Biochemist: The target is UPF0102 protein A3H44_12025, from Gammaproteobacteria: MNPRSNPIRIEPSRRRAFGEAQERAAADYLVAQGLQMICANFQCKLGEIDLIMRSPTSLIFVEVRYRRSTAYGTPAESVNYRKQLKLMRTAQSYLKSLQLTNRIPCRFDILGISPGPQPGSLSFDWIQGAFDMG

The starting design is a 71-residue minibinder: MKRRKSLRSAKRTKSFLLKGKFVQLNIFPVYKEDGKEIMKVIIYIDGEPKPVIYVKNLDEAYEKVEELVNE

Modelled complex:
């Protein structure tokens, strides 16, 4: 019996082993950069947030993007407007559920992950404050 | 009606291994007006900060990284 089995959620629907590996690499990178891990894969009916991190001054909602490109000079991926809106609504739901609405500085970051210049290594492209709440 | 551009710009950090060295670039947009864009870049090689550079684009910063790692 898988203790994570929940009648509401079917376990197999969360099987993106590659995406989970990339998300772990993202969390490890951000922790090494000085952030604190709060939550991974926050979900509500409005959407999902890949990582929620904390700095000494801010709560940080992170979108993790993977690219197959091997060039370290490749421009960071942007997040289209529809995705931005979904992330904002999901973050608002998170804040409301913790009674933190308008009580803590927040920002949205994008973390791009791609193959690095050295075989087997990763390249990270971290854009801090990539978009506003609107 | 057009939106005003924000004076606050996103900080960008790029990190990767190159020729066995850990490279990090902290990138700050500096400028506004006239569309003239300049970037303040601090390059770290294995955690050691190098003198600050100001470049027009990331390609120029990567050229400097190549110089620094090839010593």
């Amino acid at each position: 019996m898988n203790p994570r089995s929940n009648p509401i959620r079917i376990e197999p629907s969360r099987r993106r082993a590659f995406g989970e590996a990339q998300e772990r690499a993202a969390a490890d990178y951000l922790v090494a950069q000085g952030l604190q891990m709060i939550c991974a894969n926050f979900q509500c009916k409005l959407g999902e947030i890949d990582l929620i991190m904390r700095s000494p001054t801010s709560l940080i909602f992170v979108e993790v993007r993977y690219r197959r490109s091997t060039a370290y000079g490749t421009p960071a991926e942007s997040v289209n407007y529809r995705k931005q809106l979904k992330l904002m609504r999901t973050a608002q739901s998170y804040l409301k559920s913790l009674q933190l609405t308008n009580r803590i500085p927040c920002r949205f970051d994008i973390l791009g992950i791609s193959p690095g210049p050295q075989p087997g290594s990763l390249s990270f492209d971290w854009i801090q404050g990539a978009f506003d709440m609107g | 009606m057009k939106r005003r551009k924000s004076l606050r710009s996103a900080k960008r950090t790029k990190s990767f291994l190159l020729k066995g060295k850990f490279v990090q670039l902290n990138i700050f947009p500096v400028y506004k007006e006239d569309g003239k864009e300049i970037m303040k870049v601090i390059i770290y090689i294995d955690g050691e900060p190098k003198p600050v550079i100001y470049v027009k684009n990331l390609d120029e910063a990567y050229e400097k990284v190549e110089e620094l790692v090839n010593e």

Where does it sit on the target?

Structural biologist: Its first strand pairs with a target strand: binder Lys11, Thr13 and Ser15 make backbone hydrogen bonds to target Gln128, Trp126 and Phe124. Binder Arg12 and Lys14 form salt bridges with target Asp125, while binder residues 16 to 20 meet the target loop at Pro117 and Gln118. On a target helix, Tyr29 and Gln33 hydrogen-bond to binder Ser15 and Gln24. All structures and binding effects here are computed, not measured.

Biochemist: With that design as the current lead, what about Thr13 to Gly and Phe16 to Tyr?

Structural biologist: The pair is predicted to be strongly deleterious. Binder Thr13 lies against target Trp126, and binder Phe16 against target Pro117 and Ser123, but the new design cannot be placed reliably. Glycine may loosen the strand, though this comparison cannot separate the replacements.

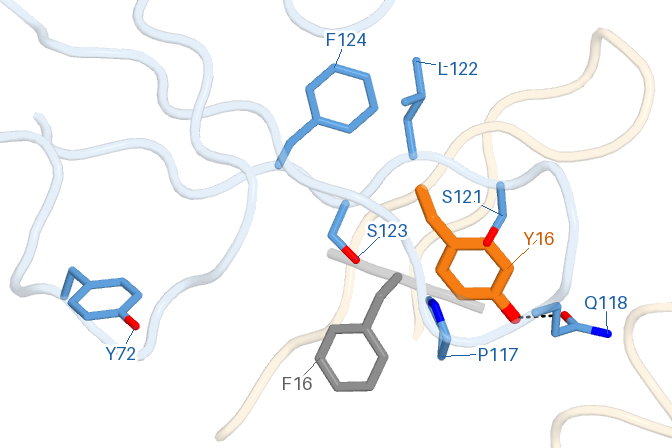
Phe16 to Tyr, with the old side chain gray, the new one orange, and target residues including Pro117 and Ser123 blue. In every panel, a dashed line is a polar contact in that particular model; the description keeps to bonds found in a majority of the models.

Biochemist: And Phe16 to Leu with Leu18 to Gln?

Structural biologist: By the model, binding is much less likely. Leu16 keeps the contacts with target Pro117 and Ser123, but polar Gln18 only grazes the proline that leucine rests on. Binder Gln24 also loses its hydrogen bond. Poorer nonpolar cover of the proline is a plausible cause.

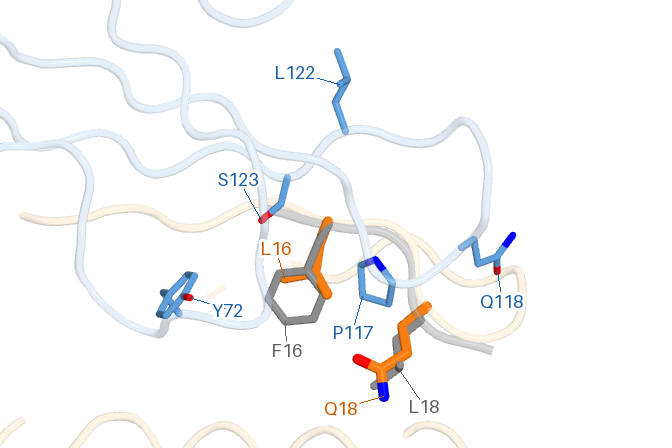
Phe16 to Leu and Leu18 to Gln, near target Pro117, Gln118 and Ser123.

Biochemist: What about Phe16 to Tyr with Glu66 to Lys?

Structural biologist: That is predicted to be neutral, so the current lead stays. Tyrosine's ring meets target Pro117 and Ser123 as phenylalanine's does, and binder helix position 66 has no lasting contact either way. This points to Gly13 as the trouble in the first design.

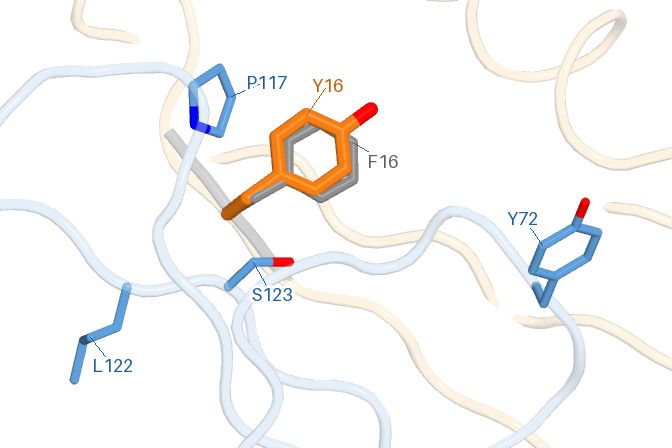
Phe16 to Tyr, beside target Pro117 and Ser123.

Biochemist: Ser15 to Phe, together with Phe16 to Tyr?

Structural biologist: The model makes this far less likely to bind and finds no dependable placement. Since Tyr16 appears tolerated, suspicion falls on Phe15, which cannot make serine's hydrogen bond to target Tyr29 and may crowd that ring.

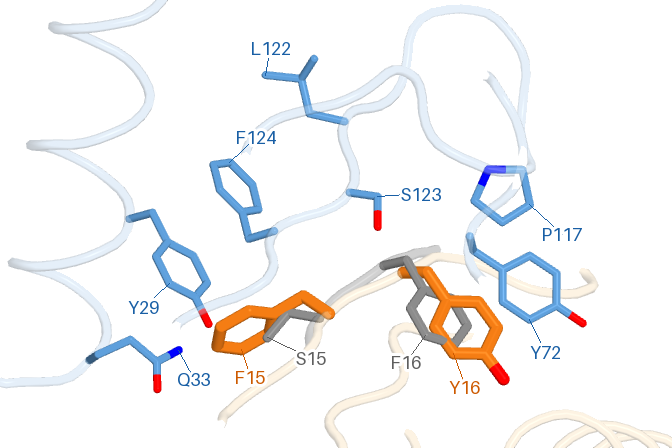
Ser15 to Phe and Phe16 to Tyr, overlaid on the earlier pose near target Tyr29, Pro117 and Phe124.

Biochemist: How do Arg12 to Asn and Leu18 to Glu fare?

Structural biologist: They are predicted to be strongly deleterious, leaving the binder's position uncertain. Asparagine cannot replace arginine's salt bridge to target Asp125, and glutamate puts a charge where leucine covers target Pro117. Either could matter.

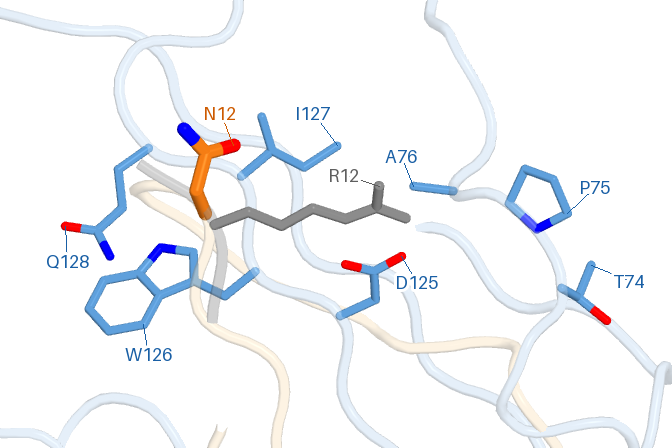
Arg12 to Asn, overlaid on the earlier pose near target Asp125 and Ile127.

Biochemist: Phe16 to Arg and Leu18 to Lys?

Structural biologist: Much less likely to bind, by the model. Arg16 still lies against target Pro117 and Ser123, but Lys18 leaves the proline and just brushes target Gln118. Charged side chains may suit this patch poorly.

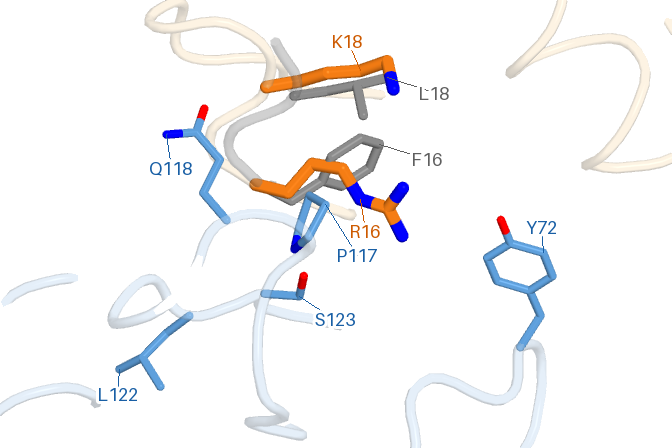
Phe16 to Arg and Leu18 to Lys, near target Pro117, Gln118 and Ser123.

Biochemist: What happens with Ser15 to Ala and Leu18 to Met?

Structural biologist: The predicted effect is deleterious. Ala15 keeps the backbone pairing and still touches target Tyr29, but loses the hydrogen bond to it. Binder Gln24 loses its bond to target Gln33 too. Met18 retains target Pro117 and adds target Tyr72, apparently without making up the difference.

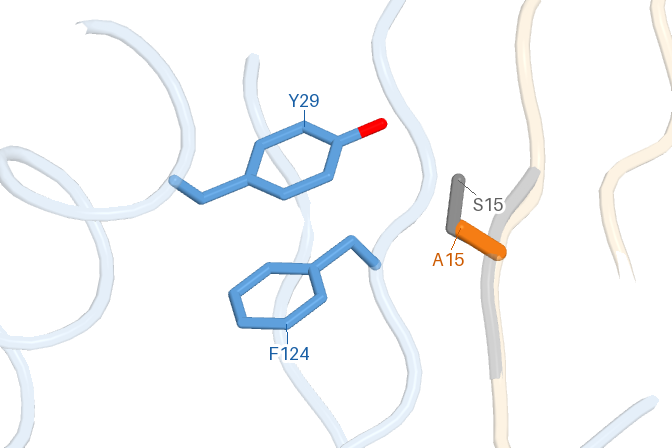
Ser15 to Ala near target Tyr29 and Phe124, with the old binder overlaid on the new pose.

Biochemist: Lys14 to Phe with Lys21 to Tyr?

Structural biologist: By the model, binding is about as likely as before, and neither is kept. Phe14 gives up the salt bridge but spreads over target Ser123, Phe124 and Asp125, perhaps an even trade. Position 21, on the binder's second strand, loses a marginal contact with target Gln118, and binder Arg12 comes off target Ile127.

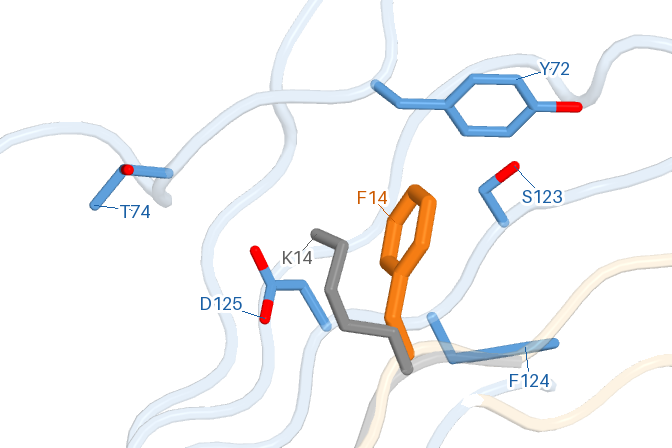
Lys14 to Phe, beside target Ser123, Phe124 and Asp125.

Biochemist: And Lys14 to Pro with Tyr62 to Met?

Structural biologist: This design is predicted to be strongly deleterious, and no convincing complex emerges. Proline removes the salt bridge to target Asp125 and, with its constrained backbone and missing amide hydrogen, probably distorts the strand. Tyr62, on the binder's helix, only skims target Tyr72, though its replacement may contribute.

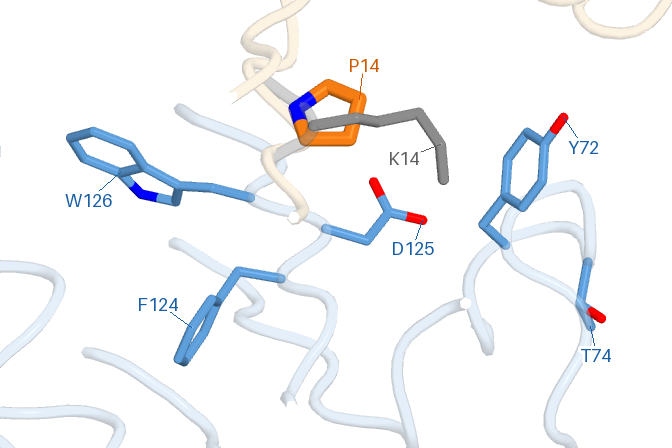
Lys14 to Pro, overlaid on the earlier pose near target Tyr72 and Asp125.

Biochemist: What of Ser15 to Ile and Lys19 to Ala?

Structural biologist: Binding becomes far less likely in the model, with no trustworthy placement. Like phenylalanine, isoleucine brings bulk and no hydroxyl to target Tyr29. Binder loop residue Lys19 bonds to target Gln118 through its backbone, which alanine could also do, so position 15 is the likelier cause.

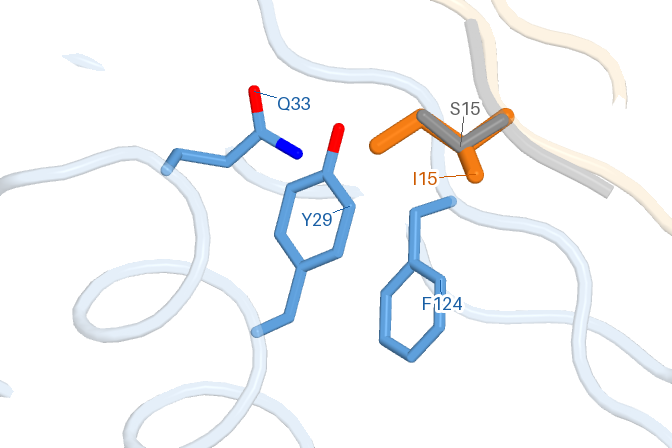
Ser15 to Ile, overlaid on the earlier pose near target Tyr29, Gln33 and Phe124.

Biochemist: Lys14 to Arg with Leu18 to Asn?

Structural biologist: Together they are predicted to be deleterious. Arg14 preserves the salt bridge to target Asp125, and binder Arg12 gains one to target Glu77. However, Asn18 loses target Pro117, again suggesting that this spot needs a nonpolar side chain.

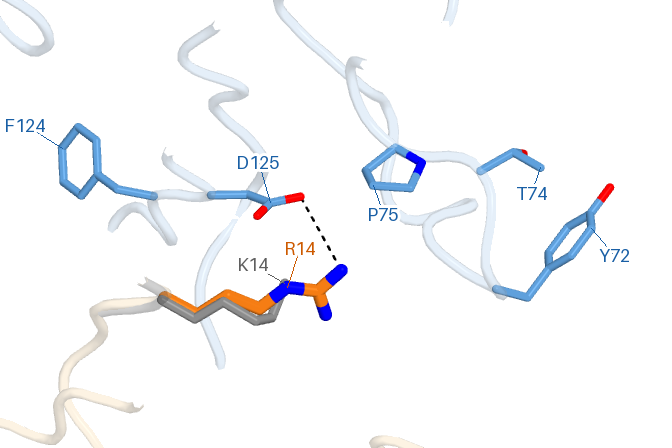
Lys14 to Arg, near target Tyr72 and Asp125.

Biochemist: How about Lys11 to Asn and Leu17 to Val?

Structural biologist: This design is more likely to bind, by the model, and becomes the current lead. Asn11, in the loop before the strand, keeps the backbone bond to target Gln128 without lysine's packing. Val17 rests on target Gln118 as leucine does. The contacts don't explain the gain, though valine's preference for strands might.

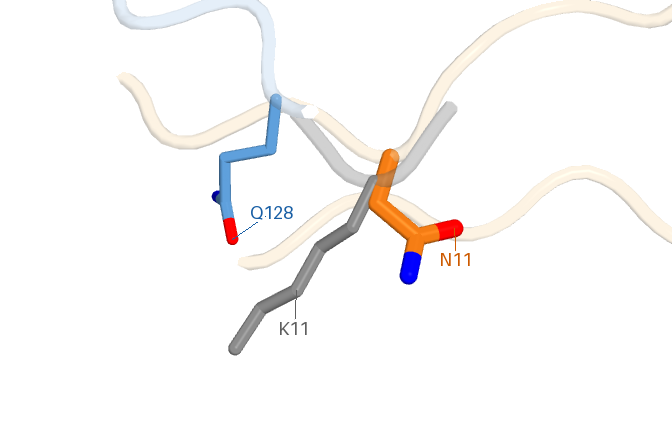
Lys11 to Asn, beside target Gln128.

Biochemist: From there, Asn11 to Gly and Val17 to Pro?

Structural biologist: The prediction is strongly deleterious. The old residues meet target Gln128 and Gln118, whereas the new design has no settled position. Flexible glycine and strand-breaking proline may both disturb the pairing backbone.

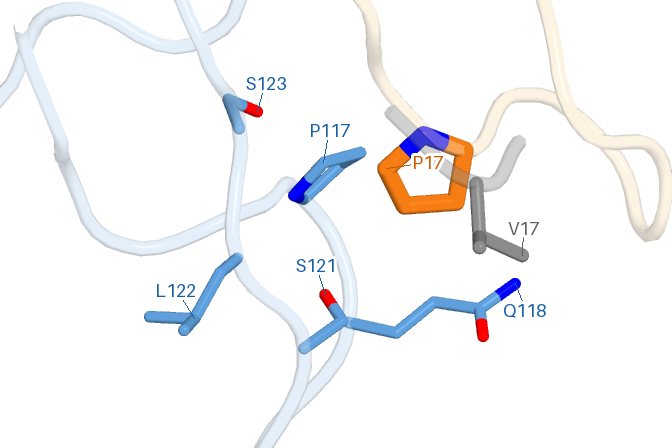
Val17 to Pro, near target Pro117 and Gln118.

Biochemist: Thr13 to Val with Lys14 to Tyr?

Structural biologist: The model rates binding much less likely and cannot place the binder securely. In the current lead, Thr13 lies on target Trp126 and also hydrogen-bonds to target Gln128. Valine has a similar shape but no hydroxyl. Tyr14 forfeits a salt bridge, but phenylalanine seems tolerated there, so the missing hydroxyl is a reasonable suspect.

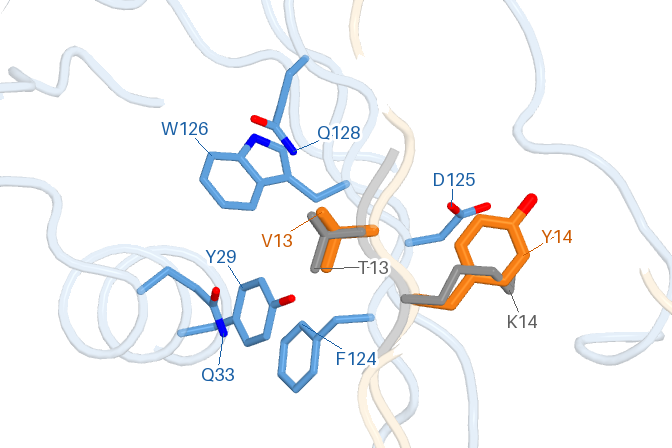
Thr13 to Val and Lys14 to Tyr, overlaid on the earlier pose near target Asp125, Trp126 and Gln128.

Biochemist: What do Arg12 to Ser and Val17 to Ala do?

Structural biologist: They are predicted to be deleterious. Ser12 still touches target Ile127 but loses the salt bridge to target Asp125, and Ala17 scarcely reaches target Gln118. Both shorter side chains give up something plausibly useful.

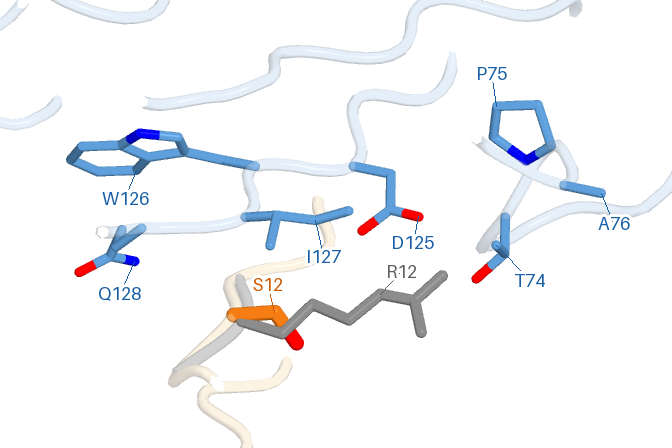
Arg12 to Ser, near target Asp125 and Ile127.

Biochemist: And Arg12 to Glu with Thr13 to Ser?

Structural biologist: Far less likely to bind, by the model, with no reliable arrangement. Glutamate may repel target Asp125 where arginine attracts it. Serine keeps a hydroxyl but lacks threonine's methyl, which may support the strand and its contact with target Trp126.

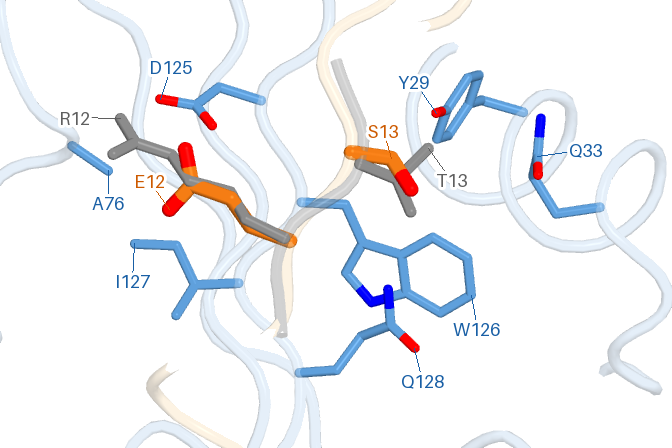
Arg12 to Glu and Thr13 to Ser, overlaid on the earlier pose near target Asp125 and Trp126.

Biochemist: Lys14 to Ile with Tyr62 to Phe?

Structural biologist: The pair is predicted to be beneficial, and both pass into the current lead. Ile14 loses the salt bridge but stays against target Asp125 and reaches target Tyr72. Phe62 also settles on that ring, where binder Tyr62 has no lasting contact. A small hydrophobic cluster may explain the gain, though neither replacement can take sole credit.

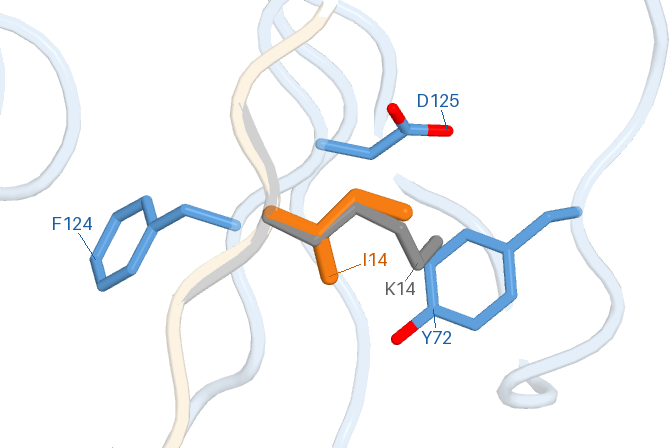
Lys14 to Ile, beside target Tyr72, Phe124 and Asp125.

Biochemist: What about Gln24 to Phe and Leu58 to Met?

Structural biologist: Binding is much less likely, by the model. On the binder's second strand, Phe24 loses the hydrogen bond to target Gln33 and hardly meets target Tyr29. Helix position 58 loses a faint contact with target Tyr72. Binder Thr13 also loses its packing against target Trp126 and its bond to target Gln128, suggesting a wider disturbance.

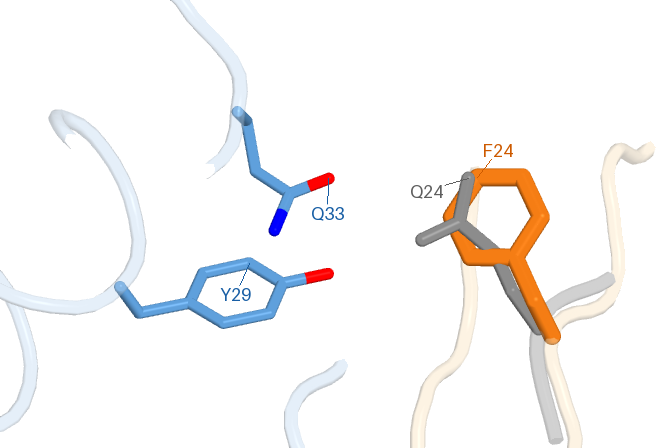
Gln24 to Phe, near target Tyr29 and Gln33.

Biochemist: Arg4 to Met with Gly20 to Thr?

Structural biologist: These loop replacements are predicted to be deleterious. Position 4 has no stable target contact either way, and Thr20 keeps the backbone bond to target Gln118, so the contacts offer no explanation. The turn may prefer glycine's flexibility.

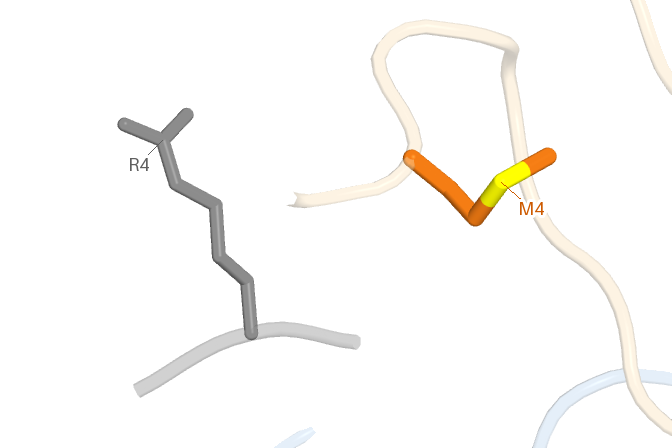
Arg4 to Met, with the old binder overlaid on the new pose and no target residue close enough to draw.

Biochemist: Which design comes out best overall?

Structural biologist: The one carrying Lys11 to Asn, Lys14 to Ile, Leu17 to Val and Tyr62 to Phe. By the model, it is far more likely to bind than the start, and its interface is confidently predicted. Its sequence is: MKRRKSLRSANRTISFVLKGKFVQLNIFPVYKEDGKEIMKVIIYIDGEPKPVIYVKNLDEAFEKVEELVNE

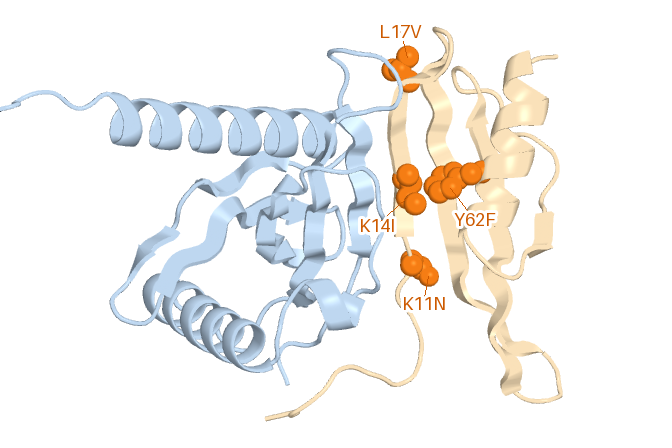
The final complex, with the target pale blue, the binder pale orange and side chains that differ from the start as orange spheres.

Biochemist: So what does this target want from a binder?

Structural biologist: The predictions favor a strand paired with target Phe124, Trp126 and Gln128 through binder positions 15, 13 and 11. Because replacements come in pairs, individual preferences are inferences. They point to a positive Arg12 for target Asp125, Thr13 with both hydroxyl and methyl, a small hydrogen-bonding Ser15 for target Tyr29, and a polar Gln24 for target Gln33.

Around these, the favored contacts are nonpolar: Phe or Tyr at 16 and Leu18 on target Pro117, Val17 on target Gln118, and Ile14 with Phe62 on target Tyr72. In the final complex, binder Met1 also touches target Leu85 and Met88, and binder Arg3 touches target Tyr81, though no replacement tests them.

The predictions disfavor glycine or proline within the pairing strand, bulk at 15, polar or charged residues at 18, and loss of the positive charge at 12 or the hydrogen bond at 24.